# A nanobody against the N-terminal helix of glutaredoxin-2

A phenylalanine on the first helix of mitochondrial glutaredoxin-2 offers a binder a hydrophobic foothold among alanines and acidic side chains. The starting nanobody is modelled sitting over it.

Target sequence: MSKAAAKEFADAAIVGNKVVVFSKSYCPFCKKAKAALRDAGLTDFKVIELEDMDNMDAIQDYMLELTKGRSVPRVFIGGKFVGGGDDVAKLQSQGKLKPMLQKVGAL

Starting nanobody: EVQLVESGGGLVQPGGSLTLSCAASGFTGIFSSMAWYRQAPGKKRELVAYISGKGNAVYMKSVKGRFTISRDNAKNSVYLQMNSLRAEDTAVYYCAATLRLGPHQYWGQGTLVTVSS

Backbone model:
């Protein structure tokens, strides 16, 4: 199991995309986060479905180190961790998500 | 300026093999990562395999053990060896590359792989 490969992959995804969601497709909180992003007007964003990845556990272990949480979703906007599913939904309900997305040029 | 060109696609029978190649031009450094993506008709583009500048690879579960990604930093090239091909591997395969300092991901125009009897 390569911790270095998981770190390098995750960092590249976070740096290389205006918005990235580390996700599991069957997870209700992941669906909630994706819905909040779409409701804010975002039609295309990077989604990494961890259950499809050979090194899922290593990526989640790295998410624990990086964000203090191993659970999905892990949502990054402009290279910064913004939260899990409930956090992103809260940002949307407060009207904060769209300005954040505009600031990084995602909208 | 940066241009990625894929090659090696084609028609192959199930169980067959293909090697995809992607060469970058217009860039003299080393990409921090290179990857292969694929998109089947009517489906979203999905990651197939990723390789870092140090050669550390990540794969989709569905291709692990059948596909191997490799890179040649001197040629700014990335390769995908595809063995034991299946009909579900049919897709347009895209090369992607990422610079160390930027959020930009560069994309090729794609090469078609068709797996059919």
């Amino acid at each position: 199991m390569s911790k270095a490969a998981a770190k390098e992959f995750a960092d590249a995804a976070i740096v290389g995309n205006k918005v990235v969601v580390f996700s599991k497709s069957y997870c209700p909180f992941c669906k909630k986060a994706k819905a909040a992003l779409r409701d804010a007007g975002l039609t295309d964003f990077k989604v990494i479905e961890l259950e499809d990845m050979d090194n899922m556990d290593a990526i989640q272990d790295y998410m624990l180190e990086l964000t203090k949480g191993r659970s999905v979703p892990r949502v990054f906007i402009g290279g910064k961790f913004v939260g899990g599913g409930d956090d992103v939904a809260k940002l949307q309900s407060q009207g904060k998500l769209k300005p954040m997305l505009q600031k990084v040029g995602a909208l | 300026e940066v241009q990625l060109v894929e090659s090696g696609g084609g028609l192959v029978q199930p169980g067959g093999s293909l090697t995809l190649s992607c060469a970058a031009s217009g860039f003299t450094g080393i990409f921090s990562s290179m990857a292969w993506y694929r998109q089947a008709p009517g489906k979203k583009r999905e990651l197939v395999a990723y390789i870092s500048g140090k050669g550390n690879a990540v794969y989709m579960k569905s291709v692990k053990g059948r596909f191997t990604i490799s890179r040649d930093n001197a040629k700014n090239s990335v390769y995908l060896q595809m063995n034991s091909l299946r009909a579900e591997d049919t897709a347009v395969y895209y090369c992607a590359a990422t610079l160390r300092l930027g959020p930009h991901q560069y994309w090729g125009q794609g090469t078609l792989v068709t797996v059919s009897s």

Every structure and outcome here is a prediction from a structural model, plausible but not confirmed by experiment.

That phenylalanine, target F9, is covered by binder L47, Y50 and V58. Next door, target E8 accepts hydrogen bonds from binder S52 and N56 in CDR2. Binder Y59, K61 and K64 hold the target's acidic stretch from E51 to D54, while P103 in CDR3 rests on target G16, at the end of the first helix. Numbering is sequential along each chain and follows no antibody scheme. Each trial mutates the working design, the best nanobody so far, and is compared with it.

## CDR2 and its neighbouring loops

Trial 1 makes S52T+Y59S. Binder S52 hydrogen-bonds to target E8, and Y59 pairs its backbone with that of target D54. Predicted affinity falls sharply, and the mutations are discarded. The variant has no reliable placement on the target, so there are no new contacts to read. Threonine's extra methyl may crowd the glutamate, or the tyrosine ring may support CDR2, but the two effects cannot be separated.

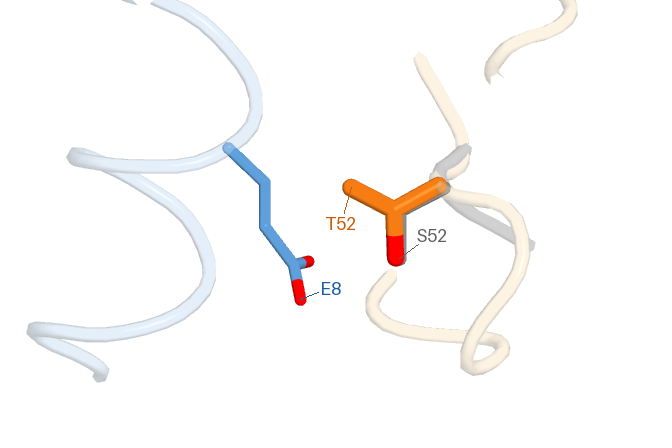
S52T near target E8, with the variant laid onto the earlier pose, the old side chain gray, the new one orange and the target blue. Here and below, any dashes link polar atoms that lie close in one sampled model; a bond that most other predictions lack is treated as absent in the text.

Trial 2 tries F31T in CDR1, where the phenylalanine has no persistent contact with the target. The mutation is predicted to boost binding and joins the working design. Threonine makes no lasting contact either, so the interface does not explain the gain.

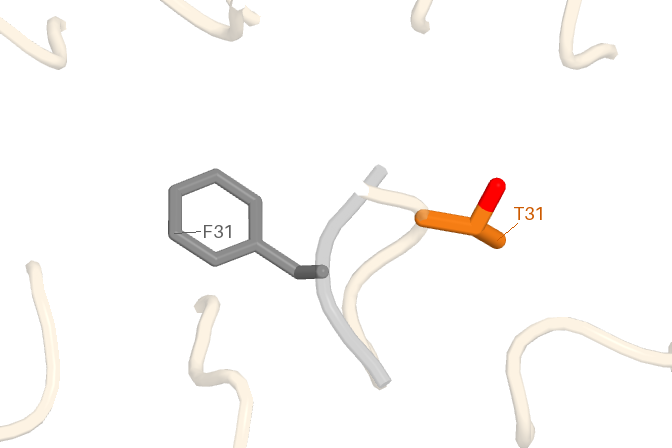
F31T, with no target residue close enough to be drawn.

In trial 3, V58L lengthens a side chain that lies against target A5, F9 and N55. Predicted affinity is lower, and valine stays. Leucine keeps target F9 and N55 but trades A5 for M53, and binder Y59 loses a backbone hydrogen bond to target N55. The compact valine probably lets the two chains approach more comfortably.

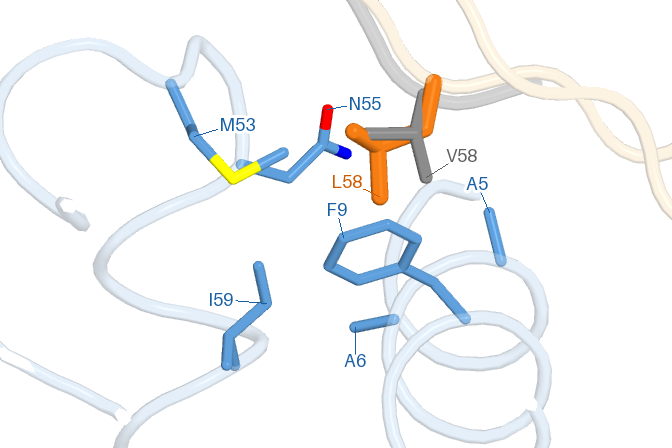
V58L among target A5, A6, F9, M53, N55 and I59.

Trial 4 is Y59L+G102H. The backbone of binder Y59 bonds to target D54 and N55, while G102 grazes target G16 and N17. The pair is predicted to bind more weakly and is dropped. L59 keeps the bond to target D54 but loses the one to N55, and H102 only brushes target V15 and G16. The lost bond may matter, though either mutation could be responsible.

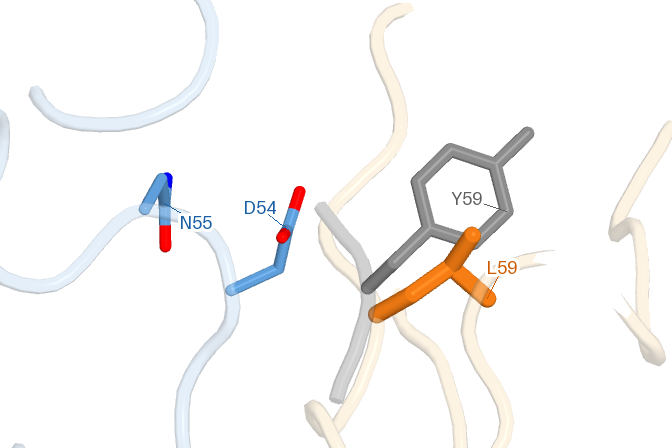
Y59L beside target D54 and N55.

Trial 5 combines V58H+L101T. Binder V58 contacts target A5, F9 and N55; L101 lies on target A12 and A13 and makes a backbone hydrogen bond to N17. Predicted affinity falls, so neither is kept. The nanobody shifts, with H58 meeting target S2, N55 and D54, and T101 disengaging. Binder S52 and N56 lose their bonds to target E8, and binder E46 approaches the like-charged target D52. Making two hydrophobic contact residues polar probably loosens the original seating.

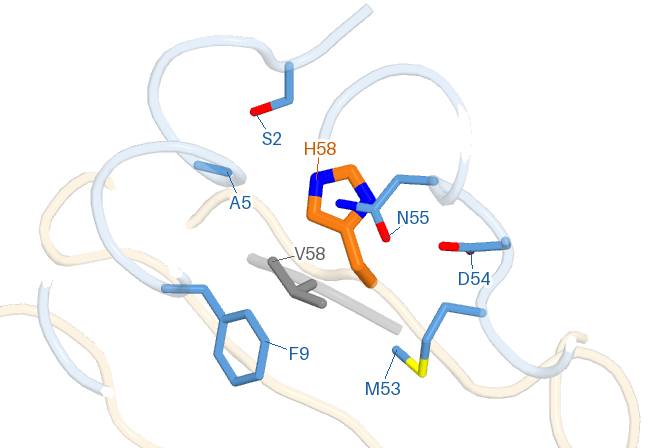
V58H with target S2, A5, F9, M53, D54 and N55.

## CDR3 and the end of the helix

Trial 6 introduces P103R+Q105E. Binder P103 now only skims target G16 and N17, and Q105 has no stable partner. Predicted affinity rises, and both mutations are carried forward. R103 hydrogen-bonds to the backbone of target I14 and V15 and lies along N17, K18 and G78. E105 hydrogen-bonds to target N17 and forms a salt bridge with target K46. Elsewhere, binder Y50 gains contact with target E8 and A12. Arginine suits the free carbonyls at the end of a helix, and glutamate complements the lysine, so either or both may contribute.

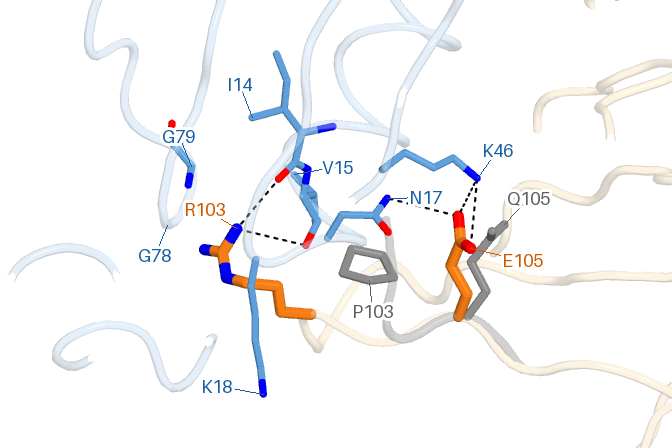
P103R+Q105E with target I14, V15, N17, K18, K46, G78 and G79, the old binder laid onto the new pose.

## The helix face and the tip of CDR3

In trial 7, K54R replaces a lysine in glancing contact with target E8. Predicted affinity is essentially unchanged, and lysine remains. Arginine touches the glutamate just as lightly, which suggests that the choice between these two cations matters little here.

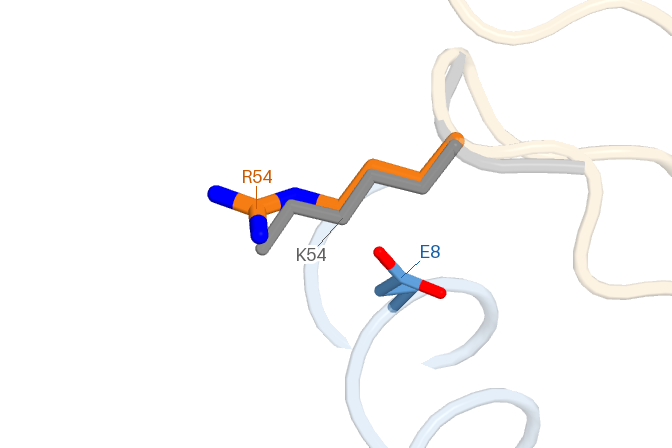
K54R near target E8.

Trial 8 makes Y50L. The tyrosine spans target E8, F9 and A12 and hydrogen-bonds to the backbone of E8. This variant is predicted to bind far more weakly and is set aside. Leucine reaches only target F9. Because the mutation stands alone, the loss belongs to this position, where hydrophobicity seems insufficient without the broad ring and its hydroxyl.

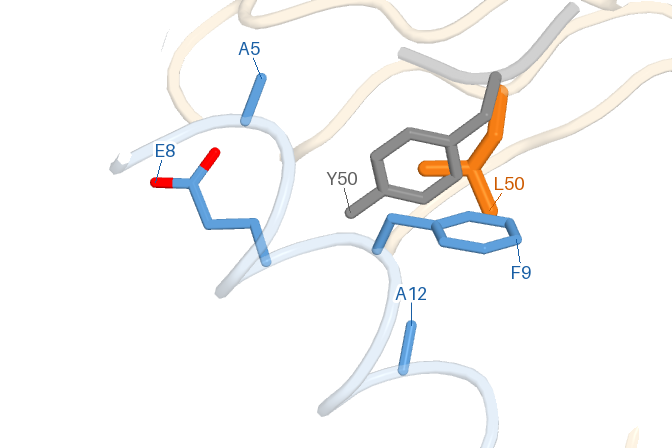
Y50L facing target A5, E8, F9 and A12.

Trial 9 tests G102D, at a glycine that now sits clear of the target. Predicted affinity holds about level, and the working design keeps glycine. Aspartate finds no partner either, so the position appears able to carry a side chain without using it.

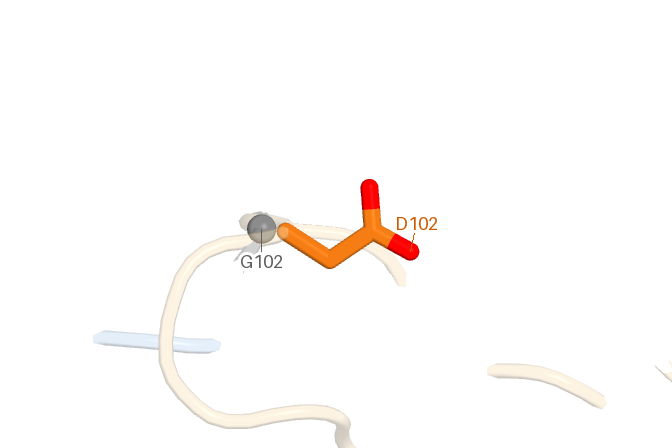
G102D, with no target residue near enough to show.

Trial 10 pairs S52D+G102Y, changing the serine bonded to target E8 and that same free glycine. The combination is predicted to diminish binding and is not kept. D52 makes only marginal contact with target A5 and E8, and Y102 has no steady contact. Binder N56 loses its bond to target E8, although binder R100 gains a salt bridge to it. Repulsion between the new aspartate and the glutamate is the likeliest cause, though it is not isolated.

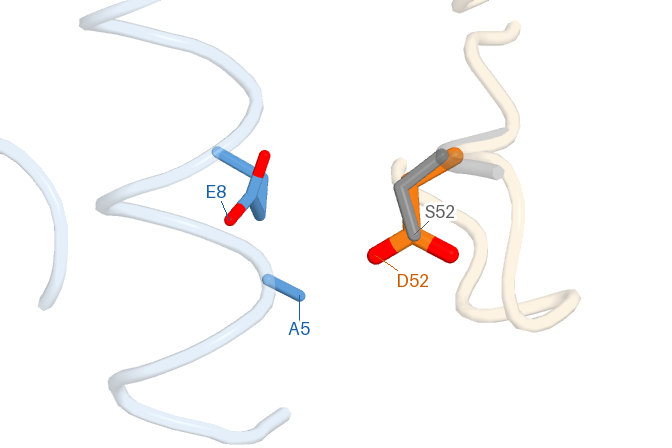
S52D beside target A5 and E8.

## Along the helix from target E8 to G16

Trial 11 is R100F+G102L. Binder R100 just reaches target V15, and G102 has no regular contact. The variant is predicted to bind more tightly and becomes the working design. F100 settles on target A12 and V15, while L102 stays off the target. Binder T98 now meets target A12 and E105 pairs its backbone with target G16, although R103 gives up its bonds to the target backbone. An aromatic ring covering small hydrophobic residues is a plausible explanation, but an indirect contribution from leucine cannot be excluded.

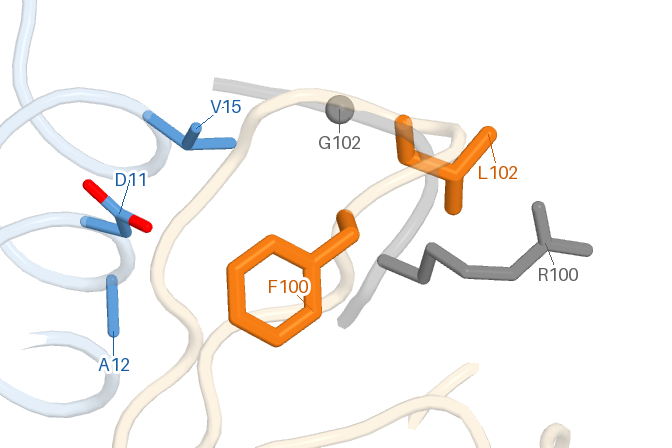
R100F+G102L with target D11, A12 and V15.

Trial 12 makes T98W+E105R. Binder T98 rests on target A12; E105 has the backbone bond to target G16 and the salt bridge with target K46. Predicted affinity is much lower, and both mutations are discarded. No dependable binding geometry emerges. Tryptophan may be too bulky for the space over the helix, and arginine would put a positive charge opposite the lysine.

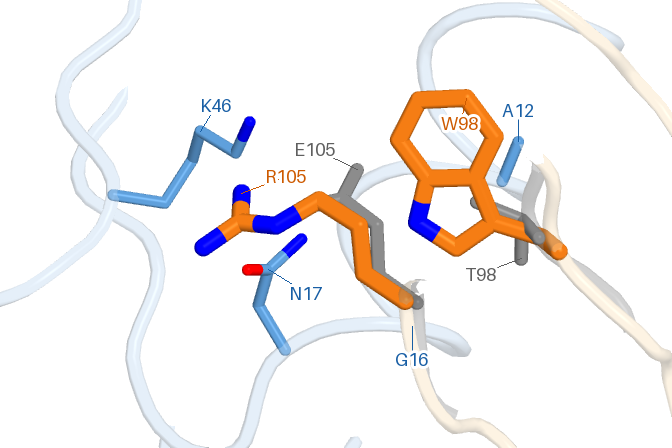
T98W+E105R laid onto the earlier pose, with target A12, G16, N17 and K46.

In trial 13, F100V+R103F alters two residues that touch target V15, with F100 also covering target A12. Predicted affinity falls, leaving the working design as it is. F103 contacts target V15, G78 and G79, and new backbone bonds form to target V15 and G16. However, V100 loses hold of the helix and binder T98 leaves target A12. The new contacts apparently do not repay the loss of that packing.

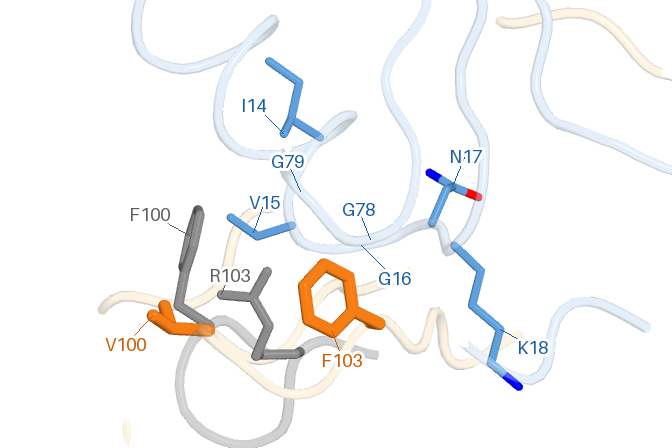
F100V+R103F with target I14, V15, G16, N17, K18, G78 and G79.

Trial 14 tries S52Y alone, at the serine that touches and hydrogen-bonds to target E8. It is predicted to diminish binding greatly, so serine stays. The nanobody can no longer be placed with any certainty. Tyrosine retains a hydroxyl but carries it on a large ring. Together with the threonine and aspartate variants, this suggests a tight space suited to a small, neutral hydrogen-bond donor.

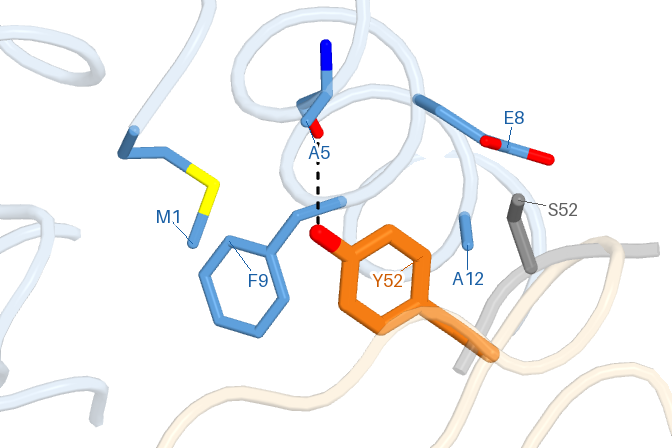
S52Y with target M1, A5, E8, F9 and A12.

Trial 15 brings T98H+F100L. Both original residues sit against target A12, and F100 also covers target V15. Predicted affinity falls steeply, and the pair is dropped. H98 merely grazes target G16, L100 has no lasting contact, and binder E105 loses its backbone bond to target G16. Like valine, leucine seems unable to stand in for the ring, though each was tested alongside another mutation.

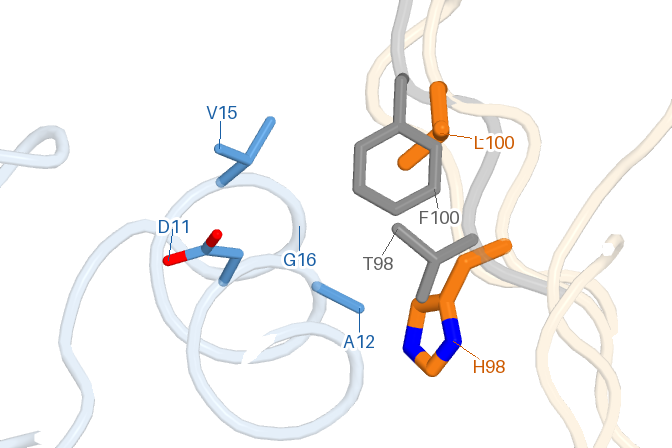
T98H+F100L near target D11, A12, V15 and G16.

## Around target F9 and the flanking loops

Trial 16 is S33M+R103L. Binder S33 lightly touches target A12, and R103 leans on target V15. The variant is predicted to bind much more weakly and is not retained. L103 still meets target V15, and M33 gains packing against target F9 and A12. Binder Y50, however, leaves target E8 and A12 for A5 and M53. Methionine may be competing for the tyrosine's place, although losing the arginine could also count.

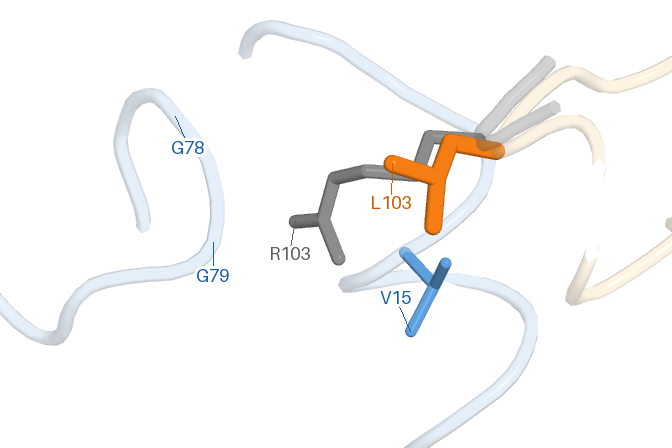
R103L beside target V15, G78 and G79.

Trial 17 combines Y59R+E105H. These residues pair their backbones with target D54 and G16 respectively, and E105 also forms the salt bridge with target K46. Predicted affinity is far lower, and neither mutation is kept. R59 preserves its backbone bond and adds a salt bridge to target D54. H105 touches target G16 and hydrogen-bonds to N17, but loses both of the glutamate's interactions. That loss may outweigh the new charge pair, and removing the tyrosine may have its own cost.

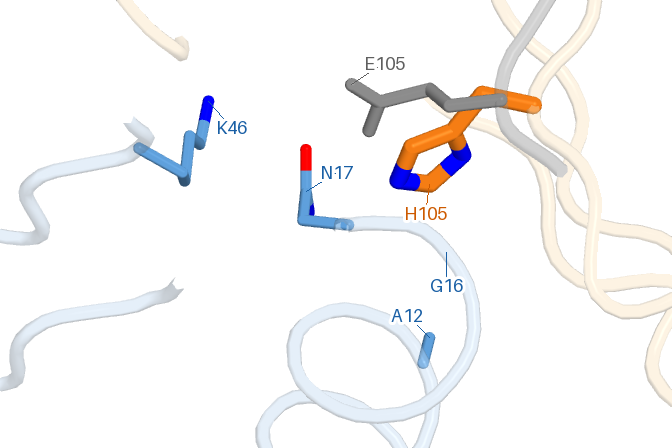
E105H with target A12, G16, N17 and K46.

In trial 18, Y50H+V58G changes two neighbours of target F9. Binder Y50 also contacts target E8 and A12, and V58 contacts target A5 and N55. Predicted affinity falls, and the working design stands. H50 lies on target A5 and F9 and bonds to N55, while G58 scarcely reaches target D54 and N55. Binder S52 and N56 lose their bonds to target E8, although the backbone of binder G53 gains one. Smaller side chains probably let CDR2 settle into a less complementary fit.

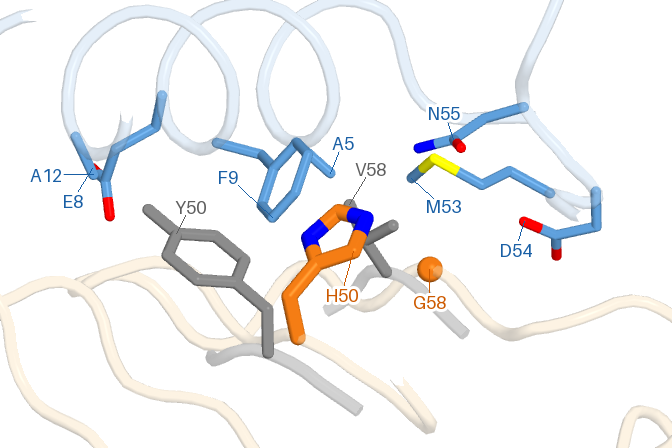
Y50H+V58G among target A5, E8, F9, A12, M53, D54 and N55.

## The whole interface

The best design overall comes from trial 11 and carries F31T+R100F+G102L+P103R+Q105E. Its predicted affinity is far higher than that of the starting nanobody, and its interface is modelled with confidence.

Final nanobody: EVQLVESGGGLVQPGGSLTLSCAASGFTGITSSMAWYRQAPGKKRELVAYISGKGNAVYMKSVKGRFTISRDNAKNSVYLQMNSLRAEDTAVYYCAATLFLLRHEYWGQGTLVTVSS

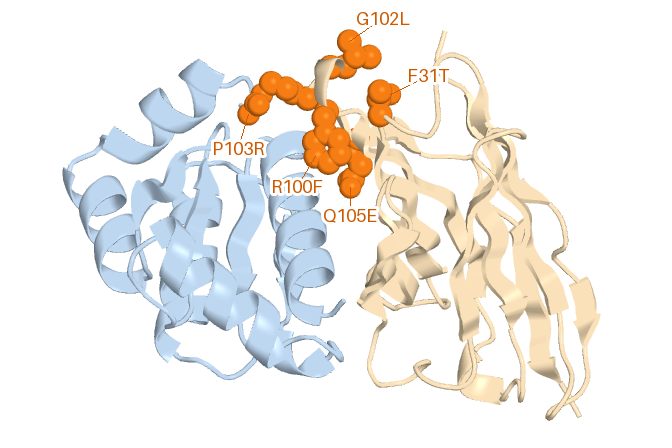
The final complex, with the target pale blue, the binder pale orange and the side chains that differ from the start as orange spheres.

The predictions favor a binder that covers the hydrophobic face of the first helix and makes polar contacts on either side. Around target F9, that means binder L47, a tyrosine at 50 and a compact valine at 58. Target E8 is best served by the small, neutral donors S52 and N56. Farther along, a modest threonine at binder position 98 and an aromatic ring at 100 suit target A12 and V15, although this evidence comes from paired mutations.

On one flank, the favored design holds target D52 and D54 through the backbones of binder K61 and Y59 and a salt bridge from binder K64. On the other, an acidic side chain at binder position 105 meets target K46, with binder R103 against the end of the helix. Binder position 54 accepts either lysine or arginine, and 102 appears tolerant. Threonine is preferred to phenylalanine at 31, for reasons the contacts do not reveal.

The predictions argue against bulk or negative charge at binder position 52, leucine at 50 or 58, large rings at 98, aliphatic replacements for F100, and giving up Y59 or E105. New contacts alone are a poor guide, since several variants gain them while disturbing the existing fit along the helix and are predicted to bind more weakly.